Changing a nanobody against a bacterial integron gene cassette protein

Target sequence: MNGMNSLEQEALQQLGRTLLHIRMLARGPVTAETGQVIHDLADALHNVPGAIVGTDPSKDELLRAALSDAAGVYQKAGIAGGRA

Starting nanobody sequence: QVQLVESGGGSVQAGGSLRLSCAASGSISDFDRVGWFRQAPGKEREGVAALRVRYGVTYYANSVKGRFTVSLDNAKNTVYLQMNSLKPEDTALYYCAAVKKRGPYYLRPDQYDYWGQGTQVTVSA

In silico complex, binder last:
């Protein structure tokens, strides 16, 4: 049996929270700014599932980069990120 | 083959401002991160400011937060470091650096593959 480590769990949890945030943003007024935030969050995290199930030896660095990118996008946009 | 060339260094009195430029010979959009590093005589090279190219997200050393701003002009293929409220301890040789591989560390010199030759900044009391 091959369980996920804590980094993998964190990355999947962040992906889940971010999908909810994207859904919320998409329900509101459509602006260039909200469209860019939606794009950037999706782009930062889109490869998380593939990294977890794949065999790339740099998986941990890729997951850490994805989490860091999402956090940066939240901060730049002024949105309470991953834990809110 | 990518080359990075810094410019804009010089001498200034404390409290003054300078803007450094880092021109890239290749497309800067191919990089994951671009950063500014500095090395004072007798000290190790340290990270100053960095930028995640794809998202425009910026990171700063605590010693420069609020005083320095890193930015990118994609059309000119150039990264800038605006340095305000300069202090004598900012005196150093400033380097531009870049890396193509995605990674989580912004201010660590060992994470960067491409380096400029450096431009001197001297801040007098």
């Amino acid at each position: 049996m091959n369980g996920m480590n804590s980094l993998e769990q964190e990355a999947l949890q962040q992906l889940g929270r971010t999908l909810l945030h994207i859904r919320m943003l998409a329900r509101g007024p459509v602006t260039a700014e909200t469209g860019q935030v939606i794009h950037d969050l999706a782009d930062a995290l889109h490869n998380v599932p593939g990294a977890i199930v794949g065999t790339d030896p740099s998986k941990d660095e890729l997951l850490r980069a994805a989490l860091s990118d999402a956090a940066g996008v939240y901060q730049k946009a002024g949105i309470a990120g991953g834990r809110a | 083959q990518v080359q990075l060339v810094e410019s804009g260094g010089g001498s200034v009195q404390a409290g003054g401002s300078l803007r450094l430029s880092c021109a890239a010979s290749g497309s800067i959009s191919d990089f994951d991160r671009v950063g500014w590093f500095r090395q004072a005589p007798g000290k190790e090279r340290e990270g100053v400011a960095a930028l995640r190219v794809r998202y425009g997200v910026t990171y700063y050393a605590n010693s420069v937060k609020g005083r320095f701003t890193v930015s990118l002009d994609n059309a000119k293929n150039t990264v800038y470091l605006q340095m305000n409220s300069l202090k004598p301890e900012d005196t150093a040789l400033y380097y531009c650096a870049a890396v193509k591989k995605r990674g989580p560390y912004y201010l660590r010199p060992d994470q960067y593959d491409y380096w400029g030759q450096g431009t001197q900044v001297t801040v007098s009391a």

The site is largely helical and rich in acidic and small residues: target Asp40, Asp43, Ala44 and Asn47 form one stretch, and a second runs from target Glu61 to Lys76. The nanobody reaches it with its CDR2 and CDR3 loops. Numbering is sequential along each chain, not by an antibody scheme. All structures and binding effects here come from prediction, not measurement. Each step changes the incumbent, the best nanobody so far.

1. Q: Is Lys101Asn + Tyr105Lys predicted to retain, exceed or fall short of the incumbent's binding? A: It falls short. In CDR3, Lys101 has no stable target contact and Tyr105 only grazes target Glu61 and Arg64, yet the variant cannot be placed reliably. Such sparse contacts do not explain the loss, and the starting design stays.

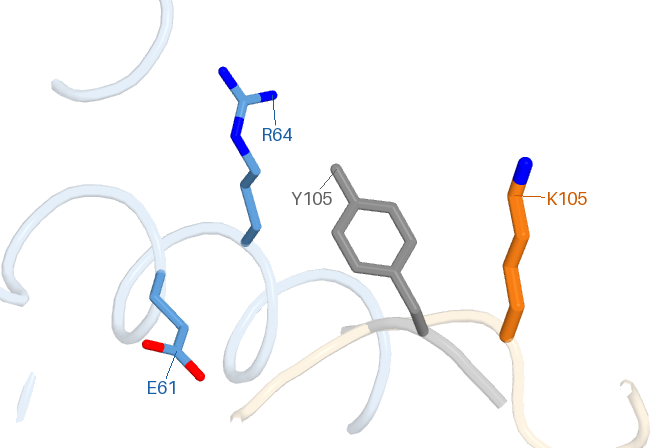
Tyr105Lys beside target Glu61 and Arg64, with the old side chain gray, the new one orange and target residues blue. Dashes in these pictures mark polar contacts in a single prediction; the description keeps to bonds found in a majority of the models.

2. Q: What is the expected affinity change for Tyr55Phe? A: A large decrease. Tyr55 in CDR2 rests against target Asp40, Ala44, Asp69 and Val73. It hydrogen-bonds to target Asp43 and the Ala44 backbone, while its own backbone bonds to target Lys76. Phenylalanine lacks only the hydroxyl but yields no dependable complex, suggesting that this group anchors the ring.

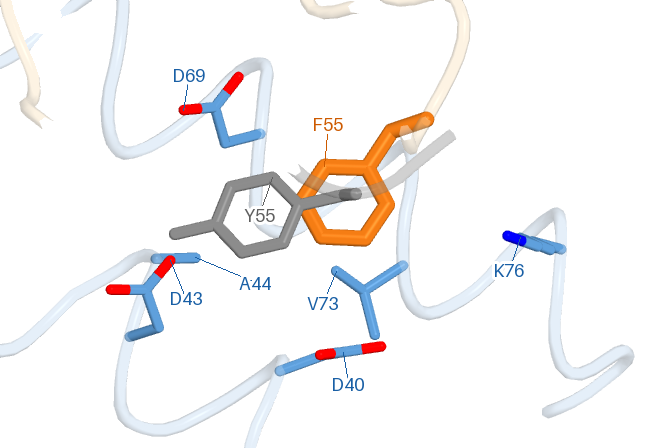
Tyr55Phe with target Asp40, Asp43, Ala44, Asp69, Val73 and Lys76.

3. Q: In predicted binding, is Tyr55Arg an improvement or a regression? A: A severe regression. A positive charge might seem to suit the target aspartates around Tyr55, but the binding mode becomes uncertain. A flexible arginine probably cannot reproduce a flat ring that holds its hydrogen-bonding group in one place.

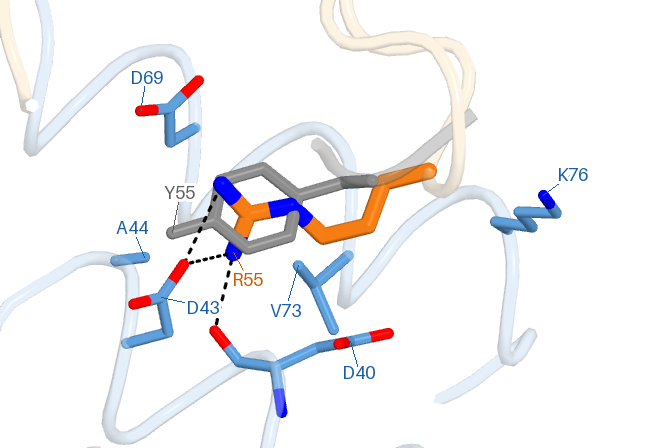
Tyr55Arg with target Asp40, Asp43, Ala44, Asp69, Val73 and Lys76.

4. Q: How is Val57Leu + Tyr105Glu expected to compare with the incumbent? A: It probably outperforms it by far, and both changes carry forward. Val57 in CDR2 rests only on target Gly72, whereas the longer leucine also reaches target Asp69 and Lys76. Glu105 makes no lasting contact, but binder Lys101 gains a hydrogen bond to target Ser58, and binder Pro104 now meets target Glu61. Fuller packing and a resettled CDR3 may both help; their shares cannot be separated.

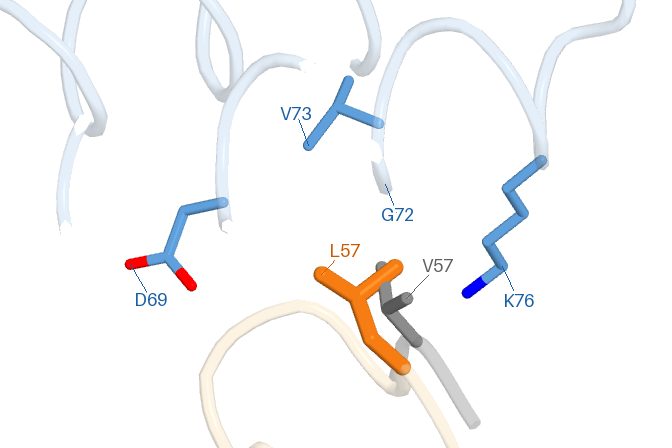
Val57Leu with target Asp69, Gly72, Val73 and Lys76.

5. Q: Does Arg54Ser + Leu57Ile retain, exceed or fall short of the new incumbent's predicted binding? A: It falls far short, with no credible placement. Serine cannot replace the salt bridge from Arg54, in CDR2, to target Asp43. Isoleucine branches nearer the backbone than leucine and may fit less well over target Gly72. Either change could be responsible.

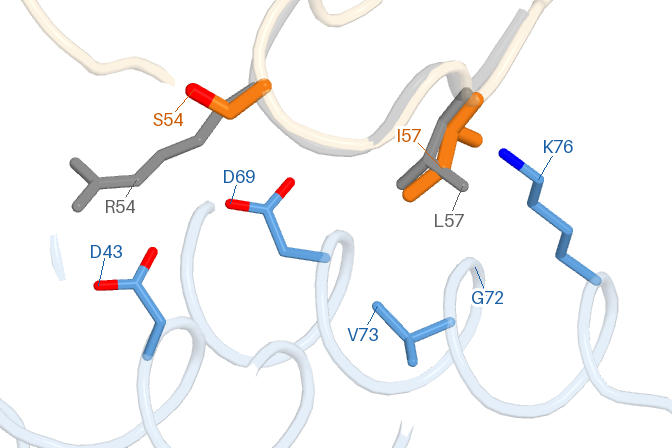
Arg54Ser + Leu57Ile with target Asp43, Asp69, Gly72 and Lys76.

6. Q: What affinity change is expected from Arg102Ser? A: A steep drop. Arg102 in CDR3 lies along target Ala65 and Ala66, forms a salt bridge with target Asp69 and hydrogen-bonds to the target Ala44 backbone, linking both stretches of the site. Serine is presumably too short for these jobs, and no trustworthy complex emerges.

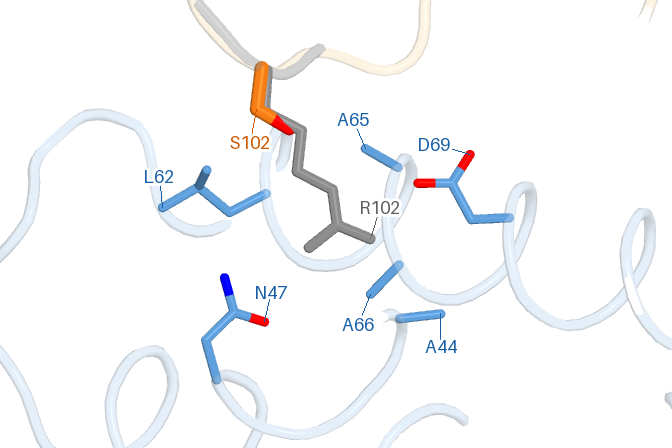
Arg102Ser laid onto the earlier design's pose, with target Ala44, Ala65, Ala66 and Asp69.

7. Q: Is Arg102Leu a predicted improvement or regression? A: A major regression, with the nanobody's position left unresolved. Leucine could in principle cover target Ala65 and Ala66, but it offers no polar partner to target Asp69 or the Ala44 backbone. Hydrophobic bulk alone appears insufficient here.

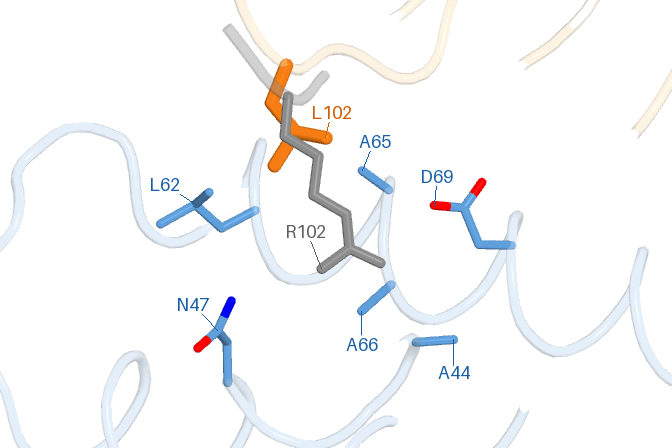
Arg102Leu with target Ala44, Ala65, Ala66 and Asp69.

8. Q: How does Pro104Leu fare against the incumbent in the prediction? A: It probably underperforms badly. Pro104 in CDR3 sits against target Glu61, Arg64 and Ala65, while the leucine variant has no convincing bound arrangement. Proline restricts the backbone, so it likely shapes the loop as well as supplying a compact contact surface.

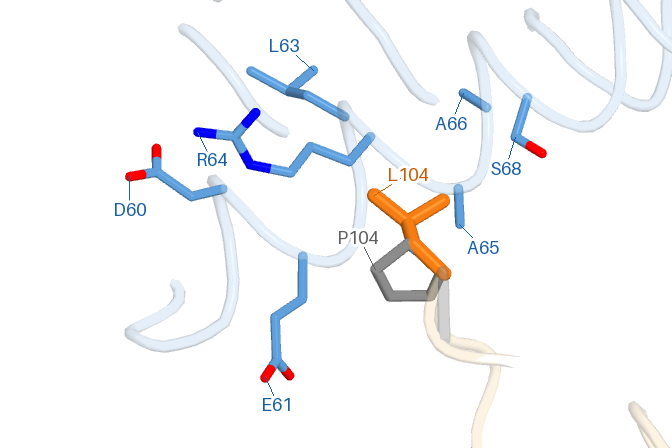
Pro104Leu laid onto the earlier design's pose, with target Glu61, Arg64 and Ala65.

9. Q: Should Arg52Lys + Arg102Tyr retain, exceed or fall short of the incumbent's modelled binding? A: It roughly retains it, and the incumbent stays. Lys52 in CDR2 preserves the arginine's packing and salt bridge with target Asp69. Tyr102 gives up its predecessor's salt bridge and bond to target Ala44, but rests on target Leu62 and Ala65 and hydrogen-bonds to target Asp69 and the Ala66 backbone. The contacts from binder Lys101 to target Ser58 and binder Pro104 to target Glu61 disappear. In this pairing, reach and hydrogen bonding seem able to stand in for charge at 102.

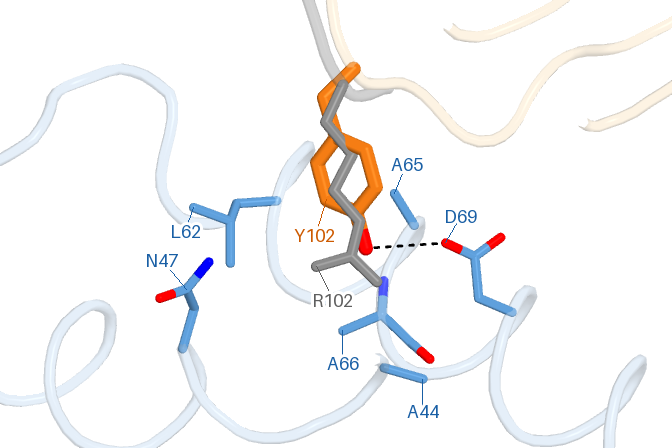
Arg102Tyr with target Ala44, Leu62, Ala65, Ala66 and Asp69.

10. Q: What should Gly103Tyr do to computed affinity? A: Lower it sharply. Gly103 in CDR3 only brushes target Ala65, and with tyrosine the complex is poorly defined. The ring may crowd the target helix, or the loop may need a backbone turn that glycine makes most easily.

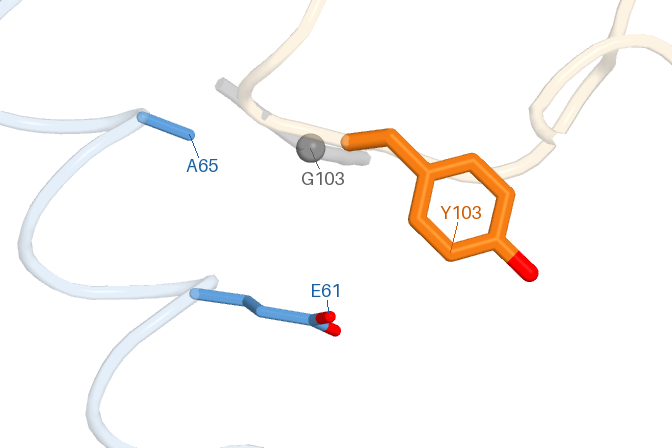
Gly103Tyr with target Glu61 and Ala65.

11. Q: For predicted binding, is Tyr55His + Tyr59Arg an improvement or a regression? A: A regression. His55 keeps most of the tyrosine's contacts, including the hydrogen bond to target Asp43, but loses the packing on that residue and the bond to the target Ala44 backbone. Arg59 in CDR2 hydrogen-bonds to target Ser68, which Tyr59 scarcely reaches. Binder Arg102 gains a bond to target Asn47, while binder Leu57 parts from target Lys76 and binder Tyr106 from target Ser68. The new bonds apparently do not cover the losses.

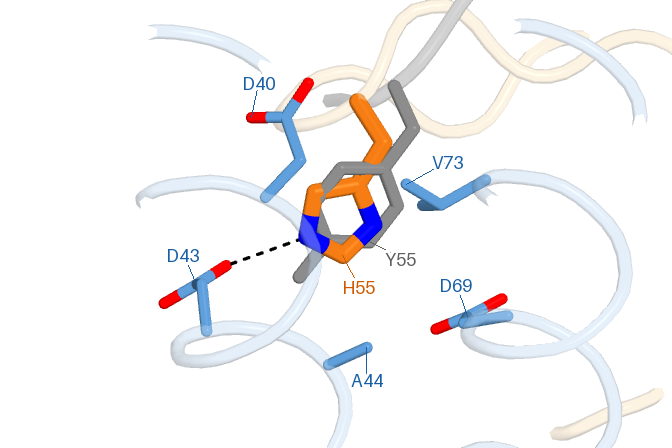
Tyr55His with target Asp40, Asp43, Ala44, Asp69 and Val73.

12. Q: How is Arg52His + Tyr55Asn likely to perform against the incumbent? A: Probably far worse, and its placement is unreliable. Histidine is shorter than arginine and mostly neutral, a poor salt-bridge partner for target Asp69. Asparagine can hydrogen-bond but lacks the ring that spans target Asp40 to Val73. Both losses may contribute.

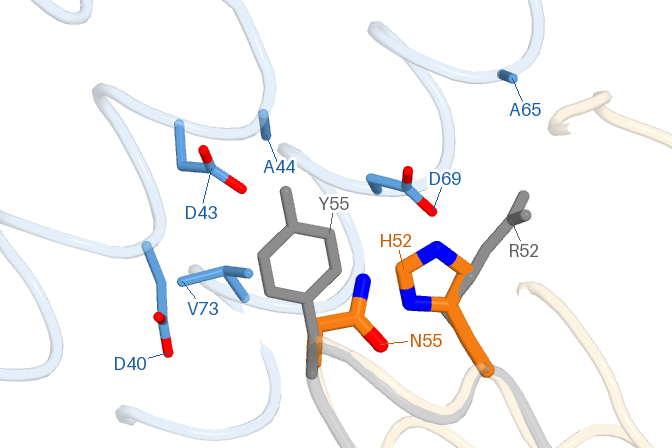
Arg52His + Tyr55Asn laid onto the earlier design's pose, with target Asp40, Asp43, Ala44 and Asp69.

13. Q: Is Tyr55Gly expected to match, exceed or fall short of the incumbent's binding? A: It falls far short, without a well-defined complex. Glycine could still offer a backbone bond to target Lys76, but the ring's packing and the hydroxyl are gone. The side chain seems to supply most of this position's value.

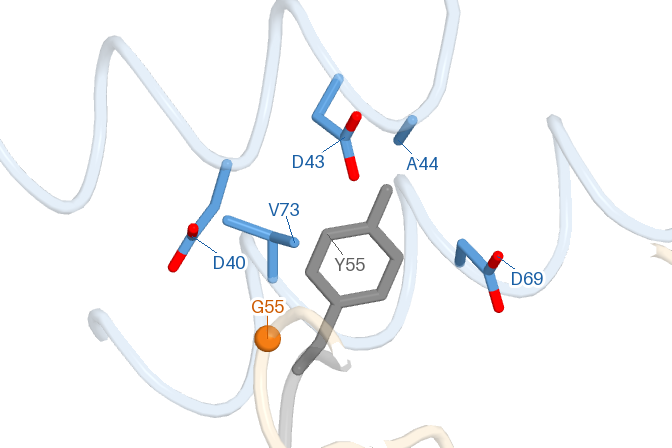
Tyr55Gly with target Asp40, Asp43, Ala44, Asp69 and Val73.

14. Q: What is the expected affinity change for Leu57Gly? A: A large decrease. Glycine removes the side chain lying across target Asp69, Gly72 and Lys76, and no clear binding mode remains. Target Gly72 leaves an open patch on the helix, which the binder probably needs to cover.

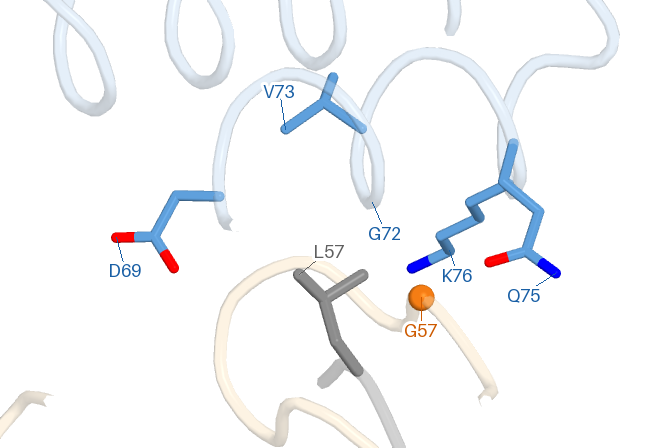
Leu57Gly with target Asp69, Gly72, Val73 and Lys76.

15. Q: In modelled binding, is Arg102Trp an improvement or a regression? A: A heavy regression, with no reliable fit to the target. Tryptophan is aromatic like the tyrosine of step 9, but it is wider and its hydrogen-bond donor sits within the rings. It may fail to reach target Asp69 while fitting beside target Ala65. This variant also lacks that step's Lys52.

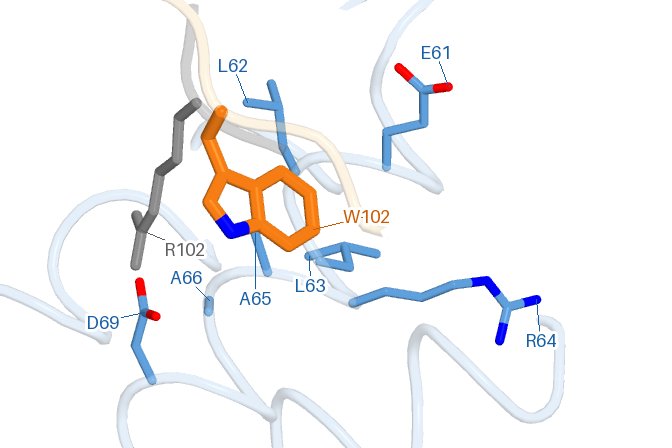
Arg102Trp laid onto the earlier design's pose, with target Leu62, Ala65, Ala66 and Asp69.

16. Q: How is Tyr55His alone predicted to compare with the incumbent? A: It probably underperforms by a wide margin. Unlike the pair in step 11, it cannot be positioned with any certainty. That suggests Arg59 cushions the loss there, perhaps through target Ser68, and that the shorter histidine cannot match tyrosine's reach to both target Asp43 and Ala44.

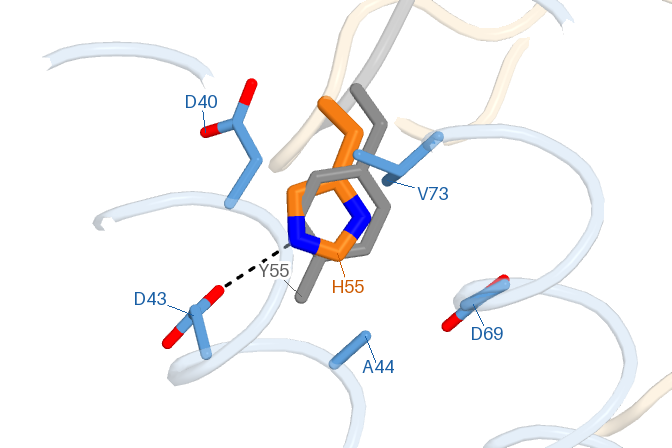
Tyr55His with target Asp40, Asp43, Ala44, Asp69 and Val73.

17. Q: Does Leu57Tyr + Lys101Ser keep, exceed or fall short of the incumbent's computed binding? A: It falls far short, and the bound arrangement is doubtful. Tyrosine may be too large for leucine's place over target Gly72, and serine probably cannot reach target Ser58 as lysine does. Neither effect is isolated.

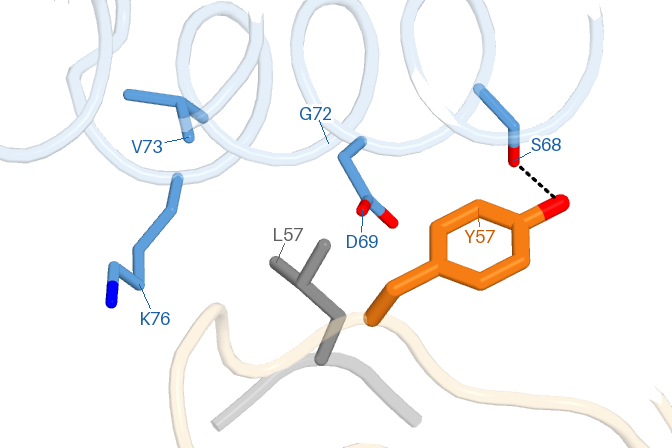
Leu57Tyr with target Ser68, Asp69, Gly72 and Lys76.

18. Q: What affinity change is predicted for Lys101Leu? A: A large decrease, with no dependable placement. Leucine cannot make lysine's hydrogen bond to target Ser58. Yet step 9 loses that bond at little net cost, so it is an incomplete explanation. Lysine may also help by carrying positive charge near an acidic surface or by supporting the loop.

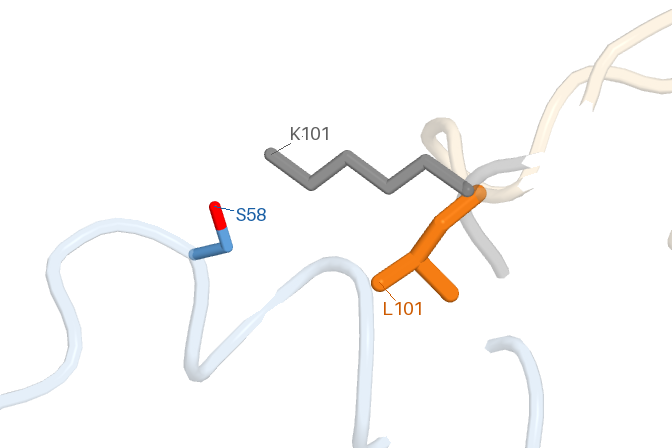
Lys101Leu laid onto the earlier design's pose, with target Ser58.

19. Q: In predicted binding, is Tyr106Asn an improvement or a regression? A: An improvement, and it becomes the incumbent. Tyr106 in CDR3 hydrogen-bonds to target Ser68, whereas asparagine has no persistent contact. Binder Arg52 also stops packing on target Asp69, though their salt bridge remains. These contacts do not explain the gain.

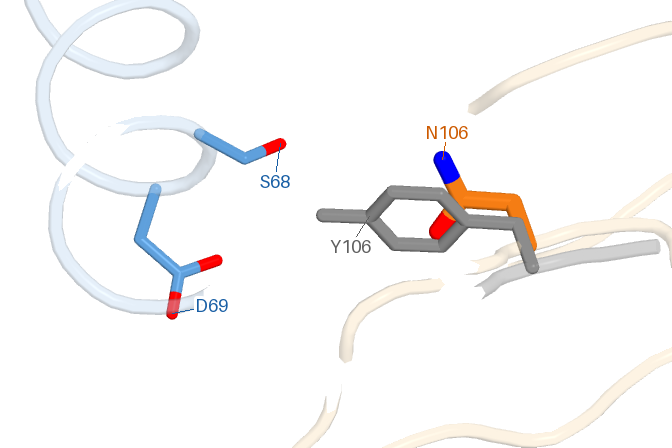
Tyr106Asn with target Ser68 and Asp69.

The best design overall carries Val57Leu + Tyr105Glu + Tyr106Asn. It is predicted to bind far better than the start, with moderate confidence in the modelled interface.

Final nanobody sequence: QVQLVESGGGSVQAGGSLRLSCAASGSISDFDRVGWFRQAPGKEREGVAALRVRYGLTYYANSVKGRFTVSLDNAKNTVYLQMNSLKPEDTALYYCAAVKKRGPENLRPDQYDYWGQGTQVTVSA

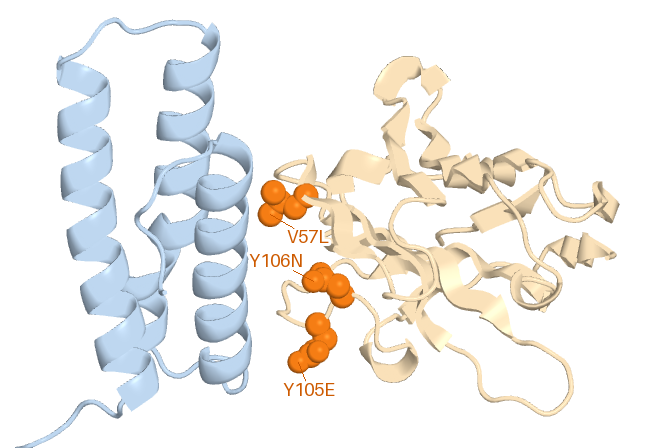
The final complex, with the target pale blue, the binder pale orange and side chains that differ from the start as orange spheres.

What does this target want from a binder? In CDR2, the predictions favor tyrosine at 55, whose ring and hydroxyl together suit the site around target Asp43 and Ala44. They favor a medium-sized aliphatic residue at 57, with leucine covering target Gly72 and Lys76. The best design also keeps positive charges at 52 and 54 for target Asp69 and Asp43, although neither position is tested alone.

In CDR3, they favor a long hydrogen-bond donor at 102 that reaches target Asp69: arginine, or tyrosine in company with Lys52. Lys101, Gly103 and Pro104 are best preserved, while 105 and 106 can be smaller polar residues with no steady target contact. Binder Asp32 in CDR1 remains near the like-charged target Asp69, a possible but untested liability.

The predictions argue against every tested replacement of Tyr55, against glycine at 57, and against serine, leucine or tryptophan at 102. They also disfavor a bulky ring at 103 and leucine at 101 or 104.